# A nanobody against the bleomycin resistance protein

The surface in question on the bleomycin resistance protein consists mainly of β-strands and neighbouring loops, with aromatic rings lying among charged side chains.

Target sequence: MNLGSITPILRSFNEAQTREFYVDFLGFKVDWEHRFEPGMPLYLQVSRDGCVLHLTEHFGDCSPGGAVRIATDGLDEYHAQLTAKQYKHARPGIEAMPWGSREMSIKDPSGNRLTFVSTEDDA

Starting nanobody: QVQLQESGGGLVQAGGSLRLSCAASGRISDSFFFGWYRQAPGKEREFVATIFIEHLTNYADSVKGRFTISRDNAKNTVYLQMNSLKPEDTAVYYCAAVDLRGRTSSYVREEDYDYWGQGTQVTVSS

Co-folded model of the target and the binder:
């Protein structure tokens, strides 16, 4: 028996801001999207490399204020890419944590926290 | 390539229950959207229920509270539990599916489904 990968479900309150943050800023792509009818809540899958996230406007799918940690190869390169975009709502930096990891933490426009954790050993 | 096969139809008295199954063969994933539709003699085919992911469900007003759609990904099967059946529920029931990956529209209309089953007859006697 094997448990597989997880797909976090995060709350989204604003479609335009969510697309700007995940697609235009973070460089994710939209894999698919769904709403039952015009004006009904959106359910969205975005991905980049092996990282897959669901973003939901549906009440009850999850609580607001989600948090995820994302293992990241090439964290310094990714940080440089994001910094070069000069995104006006966030300027994340890399911090060396007391437990030894190097991490970059960002809040999305809906209050979810994404932490990109370096997989490289900087010993 | 996906193939859909319905089963579980039959004759039942009013007030009874039936459980329809839609077995999907081939490669399906979480991005697949499923629906149940029905067509009574002399009428246009009508929406019954849809399911996306395990929990995003929608129902026609005429079946709310009596029918439940569910999905078992381990068996690649979608179910329609039909309770409190009425003669008006008599129809051929069809399972339909479409992969939402790569679509530009977030809505699924009846003409948007790529895969349909052959149908299963449900007859509710009074």
């Amino acid at each position: 028996m094997n448990l597989g990968s997880i797909t976090p479900i995060l709350r989204s309150f604003n479609e335009a801001q969510t697309r700007e943050f995940y697609v235009d800023f973070l460089g994710f792509k939209v894999d698919w999207e769904h709403r039952f009818e015009p004006g009904m809540p959106l359910y969205l899958q975005v991905s980049r490399d092996g990282c897959v996230l669901h973003l939901t406007e549906h009440f009850g799918d999850c609580s607001p204020g989600g948090a995820v940690r994302i293992a990241t190869d090439g964290l310094d390169e990714y940080h440089a890419q994001l910094t070069a975009k000069q995104y006006k709502h966030a300027r994340p930096g890399i911090e060396a944590m007391p437990w030894g990891s190097r991490e970059m933490s960002i809040k999305d426009p809906s209050g979810n926290r994404l932490t990109f954790v370096s997989t490289e050993d900087d010993a | 390539q996906v193939q859909l096969q319905e089963s579980g139809g039959g004759l039942v008295q009013a007030g009874g229950s039936l459980r329809l199954s839609c077995a999907a063969s081939g490669r399906i994933s979480d991005s697949f959207f499923f629906g149940w539709y029905r067509q009574a003699p002399g009428k246009e085919r009508e929406f019954v229920a849809t399911i996306f992911i395990e929990h995003l469900t929608n129902y026609a007003d005429s079946v709310k509270g009596r029918f439940t759609i569910s999905r078992d990904n381990a068996k690649n099967t979608v179910y329609l539990q039909m309770n409190s059946l009425k003669p008006e529920d008599t129809a051929v029931y069809y399972c339909a599916a479409v992969d939402l990956r790569g679509r530009t529209s977030s809505y699924v209309r009846e003409e948007d489904y790529d895969y349909w089953g052959q149908g299963t007859q449900v007859t509710v006697s009074s």

All structures and outcomes here are model predictions rather than experimental results. Each step mutates the reference, meaning the best design so far, and is compared with it. Residues are numbered sequentially along each chain, not by an antibody scheme.

## The binder's three loops

Q: Does S106D, which puts a negative charge in CDR3, favour or disfavour binding?

A: It is predicted to do neither, so the start remains the reference. Neither design is placed reliably on the target, leaving no contacts to interpret.

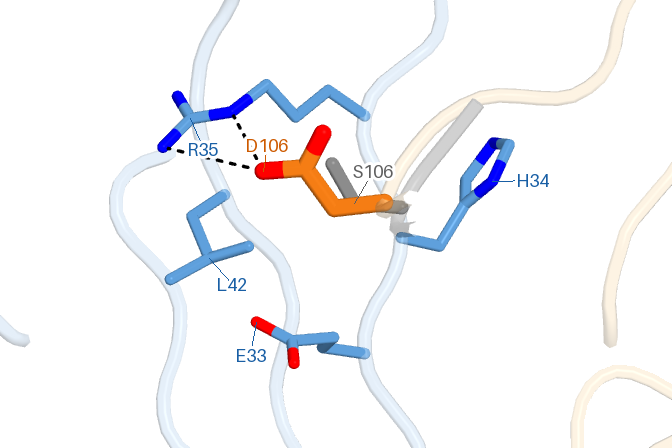
S106D is shown with the old side chain in gray, the new in orange, and target Glu33, His34, Arg35 and Leu42 in blue. Here and below, any dashes link polar atoms that lie close in one sampled model; only those that persist from model to model count as bonds in the text.

Q: How does S31W in CDR1 affect recognition of the target?

A: Predicted recognition suffers, and the binder keeps Ser31. A bulky indole replaces a small hydroxyl, but without a dependable pose the cause is unknown.

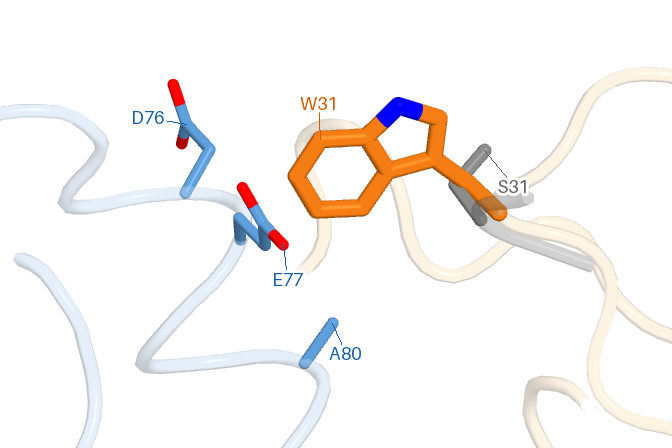
S31W appears with target Asp76, Glu77 and Ala80, the old binder overlaid on the new pose.

Q: Would adopting I53Y in CDR2, with L100F and S106E in CDR3, improve the design?

A: No, it is a predicted setback and is dropped. Two rings and an acid arrive together, and the docking is too uncertain to implicate any one.

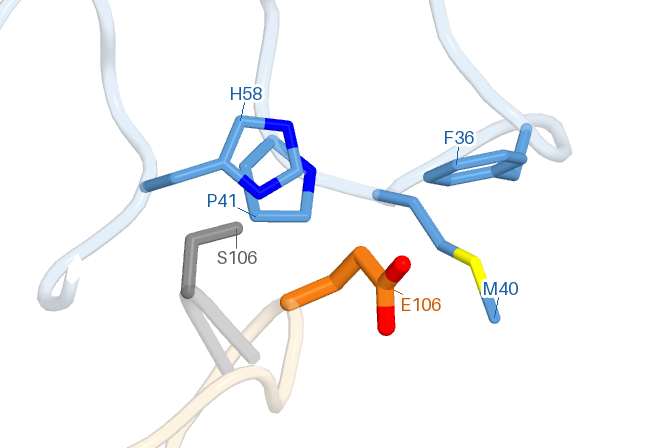
S106E appears with target Phe36, Met40, Pro41 and His58, the old binder overlaid on the new pose.

Q: Does H55Y in CDR2 bring stronger binding?

A: No, modelled binding weakens, so the binder retains His55. Tyrosine is longer than histidine, but no trustworthy contacts show whether that matters.

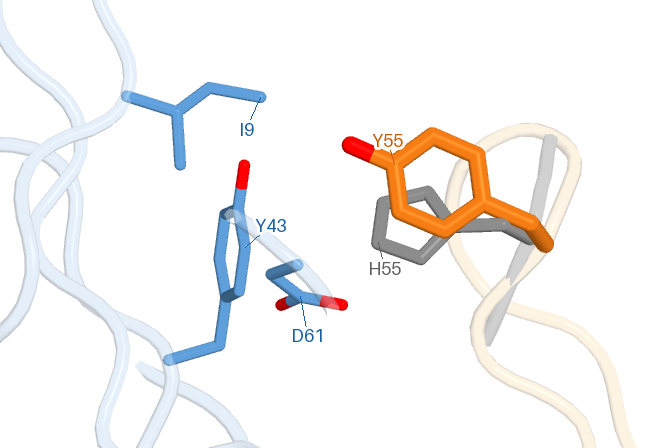
H55Y is shown with target Ile9, Tyr43 and Asp61.

Q: What do F52G, I53L and L56V, all in CDR2, do to binding?

A: They impair predicted binding and are set aside. They remove a ring and reshape two aliphatic side chains, while the binder's placement stays unresolved.

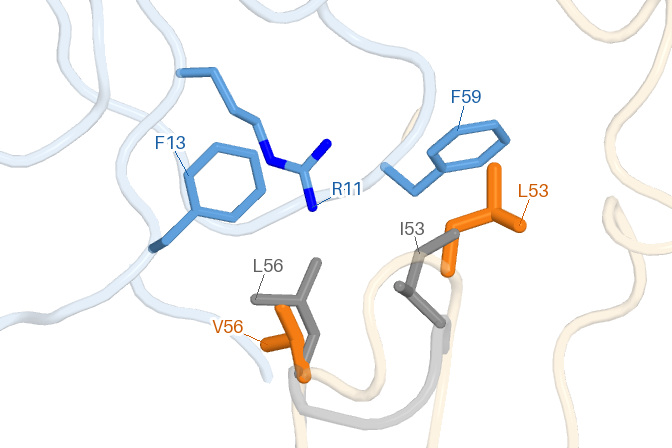
I53L and L56V appear with target Arg11, Phe13 and Phe59, the old binder overlaid on the new pose.

Q: Is binding favoured by F33Y in CDR1 together with L56V and N58R in CDR2?

A: It is computed to be disfavoured, and the reference stands. An added hydroxyl, a shorter side chain and a positive charge yield no settled interface to examine.

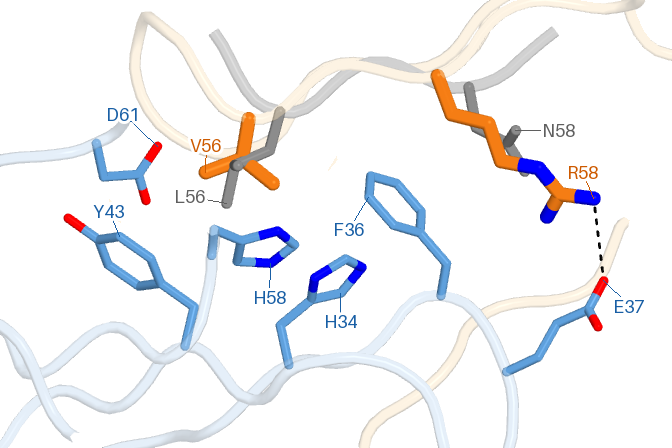
L56V and N58R are shown with target residues including Phe36, Glu37 and Tyr43.

Q: What happens to recognition with L56P and T57K in CDR2 and Y107P in CDR3?

A: It is expected to suffer, so none is kept. Prolines restrict the backbone and might distort both loops, though no reliable structure supports that inference.

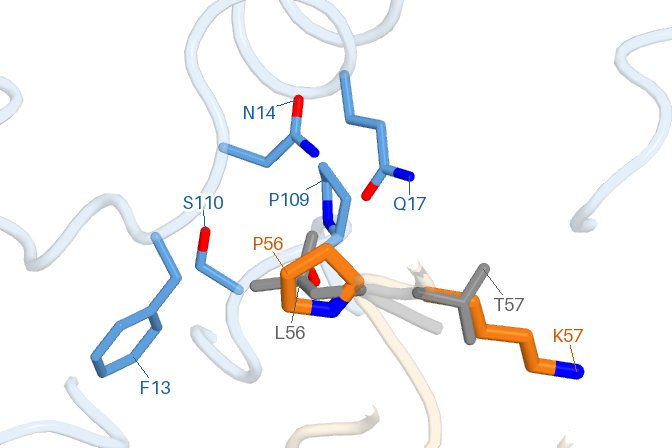
L56P and T57K appear with target residues including Phe13, Asn14 and Gln17, the old binder overlaid on the new pose.

Q: Would swapping the reference for the CDR1 variant F33L improve matters?

A: Yes, the predicted improvement is large, and this becomes the reference. Previously unplaced, the binder now adopts a well-defined pose with its Leu33 against target His34, on a strand. Leucine is still hydrophobic but smaller, so it may fit where a rigid ring cannot.

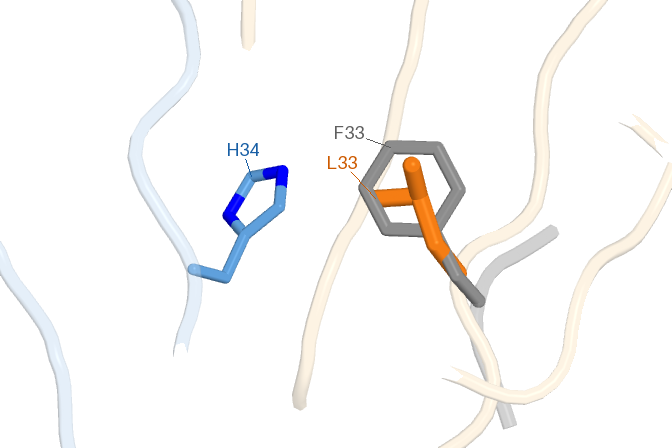
F33L is shown with target His34.

## CDR2 and the target around Tyr43 and Asp61

Q: Does H55Y strengthen binding in this new background?

A: No, predicted binding weakens greatly, and the mutation is rejected. Binder His55 hydrogen-bonds to Asp61 in a target loop, whereas the tyrosine variant has no dependable pose. The longer side chain probably cannot reproduce that bond's geometry.

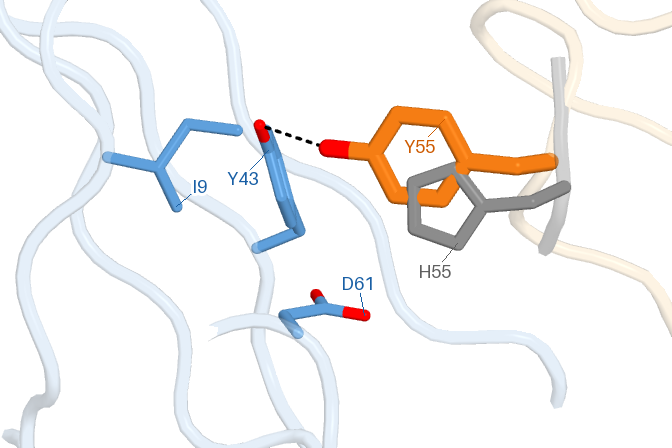
H55Y is drawn alongside target Ile9, Tyr43 and Asp61.

Q: What do I53F and N58T in CDR2, plus G102Y in CDR3, do to binding?

A: They severely impair it in the model and are discarded. In the reference, binder Ile53 rests on target Tyr43, binder Asn58 lies against target Phe36, and binder Gly102 grazes target Asp31. The variant's placement is uncertain. Crowding by either new ring is plausible, but the three effects cannot be separated.

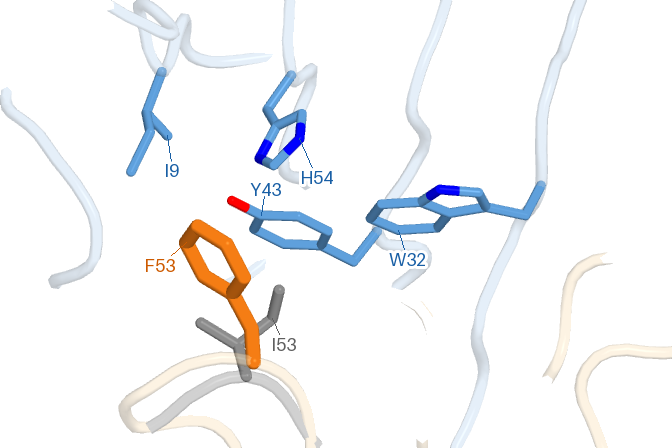
I53F is shown with target Ile9, Trp32, Tyr43 and His54.

## The target strand and loop from Asp31 to Pro38

Q: Does S106D favour or disfavour binding with Leu33 in the binder?

A: Neither, by prediction, so serine stays. Both residues lie against target Glu33 and Arg35 and make a backbone-to-backbone hydrogen bond with that arginine. Aspartate adds a salt bridge to target Arg35 but sits near target Glu15 and Glu33, so attraction and repulsion may cancel.

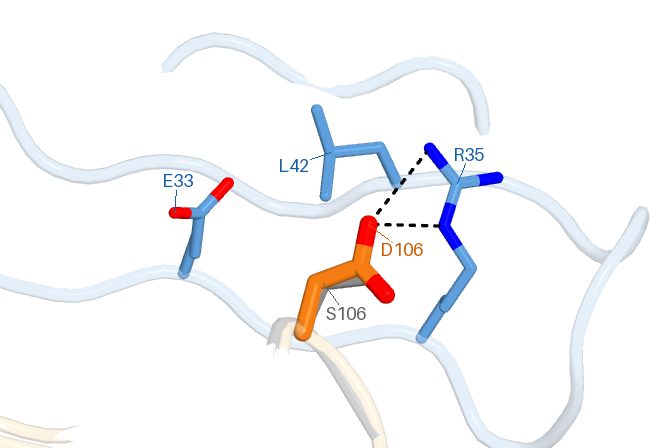
S106D is shown with target Glu33, Arg35 and Leu42.

Q: How do S31G and L33V in CDR1, with S106L in CDR3, affect recognition?

A: Modelled recognition suffers badly, and the reference is unchanged. Beforehand, binder Ser31 touches target Trp32, binder Leu33 meets target His34, and binder Ser106 sits against target Glu33 and Arg35. Afterwards the pose is unreliable. Trimming CDR1 may cost packing, and leucine may suit the charged patch poorly, but neither idea is tested alone.

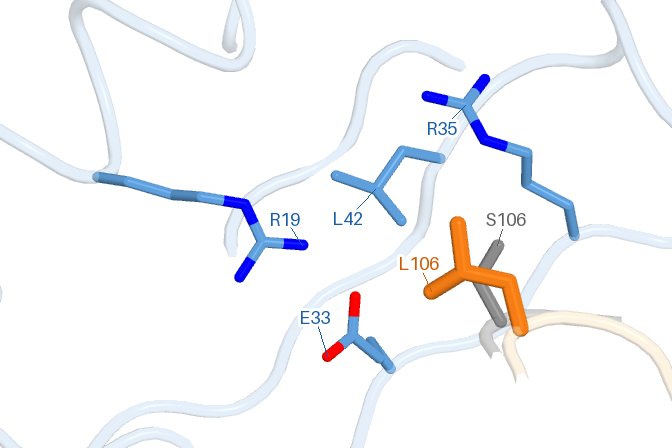
S106L is shown with target Arg19, Glu33, Arg35 and Leu42.

Q: Would the CDR3 mutation R101G improve on the reference?

A: No, it is a computed setback, so arginine stays. Binder Arg101 lies against target Trp32, while glycine only brushes target Asp31 and Trp32. Losing a long side chain against the indole likely outweighs a new contact between binder His55 and target Tyr43.

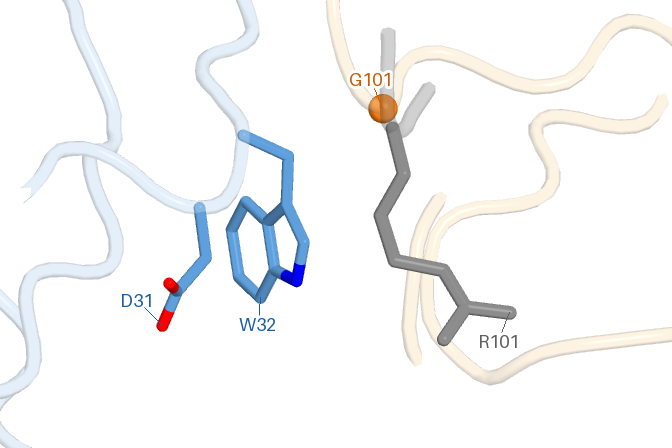
R101G is shown with target Asp31 and Trp32.

Q: Does F52L in CDR2 produce stronger binding?

A: Yes, stronger binding is predicted, and the mutation joins the reference. Leucine contacts target Trp32 and His34, as phenylalanine does, and binder Leu100 now reaches target Trp32 as well. The smaller side chain may let CDR3 settle closer to the strand.

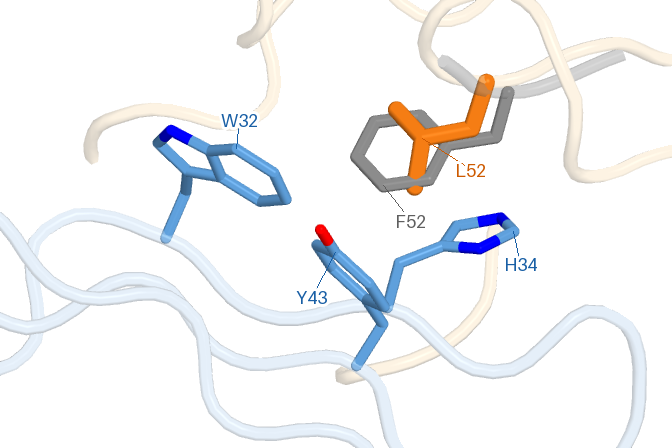
F52L is shown with target Trp32, His34 and Tyr43.

Q: What is the effect of D30P in CDR1 with L100F and Y107F in CDR3?

A: Predicted binding is heavily impaired, and all three are dropped. In the reference, binder Asp30 skims target Trp32 and His54, binder Leu100 nestles against target Trp32 and His34, and binder Tyr107 meets target Arg35 and Pro38. The variant cannot be placed with confidence. A stiffer backbone, a bulkier side chain or a missing hydroxyl could each contribute.

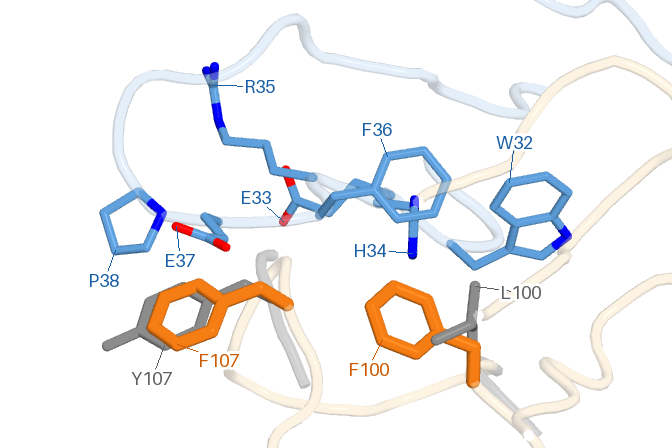
Y107F and L100F are shown with the target stretch from Trp32 to Pro38.

Q: Do F32W in CDR1, N58H in CDR2 and S106D in CDR3 together favour or disfavour binding?

A: They favour predicted binding, and all three enter the reference. Binder position 32 makes no persistent target contact with either ring. Binder His58 keeps asparagine's contact with target Phe36, adds packing against target Glu37 and Met40, and hydrogen-bonds to that glutamate.

Binder Asp106 retains serine's contacts, forms a salt bridge with target Arg35 and touches target Leu42, though it lies near target Glu15 and Glu33. Binder Val108 also gains contact with target His34. Since S106D alone is neutral in earlier backgrounds, the histidine is a tempting explanation, but no variant isolates it.

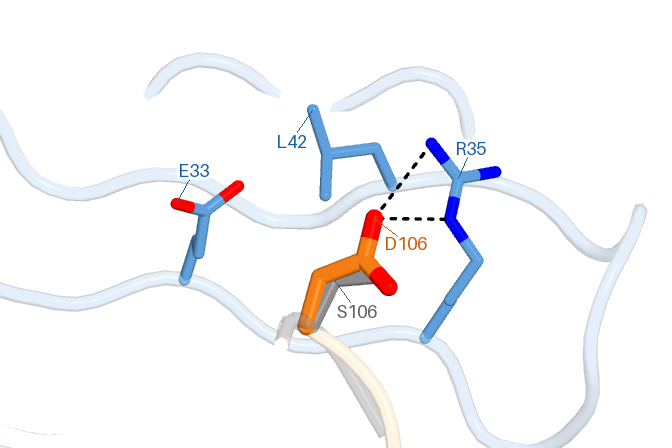
S106D is drawn alongside target Glu33, Arg35 and Leu42.

Q: How does V108P in CDR3 affect recognition?

A: Computed recognition suffers, and valine is retained. Both residues rest against target His34, so that contact does not explain the result. Elsewhere, binder Leu52 loses contact with target Tyr43 and binder Asp106 is no longer near target Glu15, suggesting that proline shifts how the loops sit.

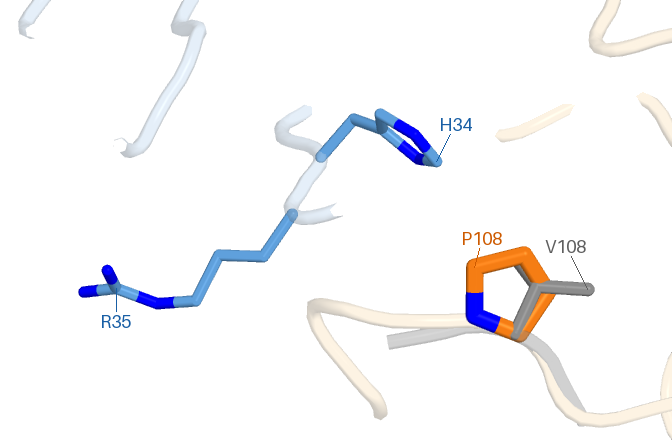
V108P is shown with target His34 and Arg35.

## The whole interface

The best design carries F32W, F33L, F52L, N58H and S106D. It has a confidently modelled interface and is predicted to bind far better than the start.

Final sequence: QVQLQESGGGLVQAGGSLRLSCAASGRISDSWLFGWYRQAPGKEREFVATILIEHLTHYADSVKGRFTISRDNAKNTVYLQMNSLKPEDTAVYYCAAVDLRGRTSDYVREEDYDYWGQGTQVTVSS

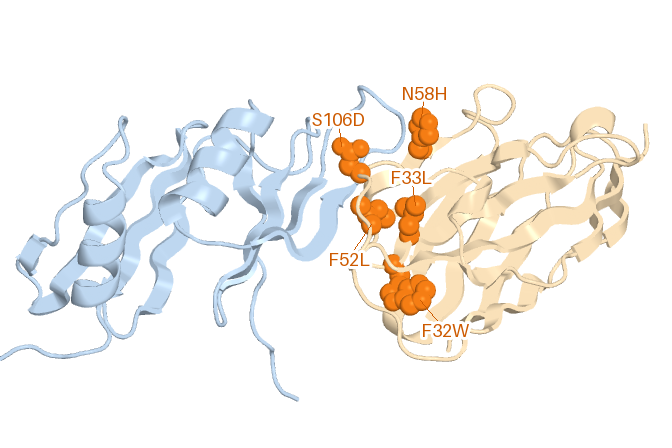
The final complex shows the target in pale blue, the binder in pale orange, and side chains differing from the start as orange spheres.

The predictions favour medium-sized aliphatic side chains against the target's aromatic strand residues. Binder Leu33, Leu52, Leu100 and Val108 gather around target His34, while binder Leu52, Leu100, Ser31 and Arg101 cover target Trp32. Binder Ile53 and Leu56 lie against target Tyr43. Single mutations support leucine over phenylalanine at binder positions 33 and 52.

Along the target's loops, they favour polar partners: binder His55 for target Asp61, binder His58 for target Glu37, and serine or aspartate at binder position 106, whose backbone bonds to target Arg35. Binder Tyr107 covers target Phe36 through Pro38.

In the binder, they disfavour tyrosine at 55, glycine at 101, proline at 108 and, in the starting background, tryptophan at 31. Aromatic rings at 53, 100 and 102 also warrant caution, though they appear only in combined mutations.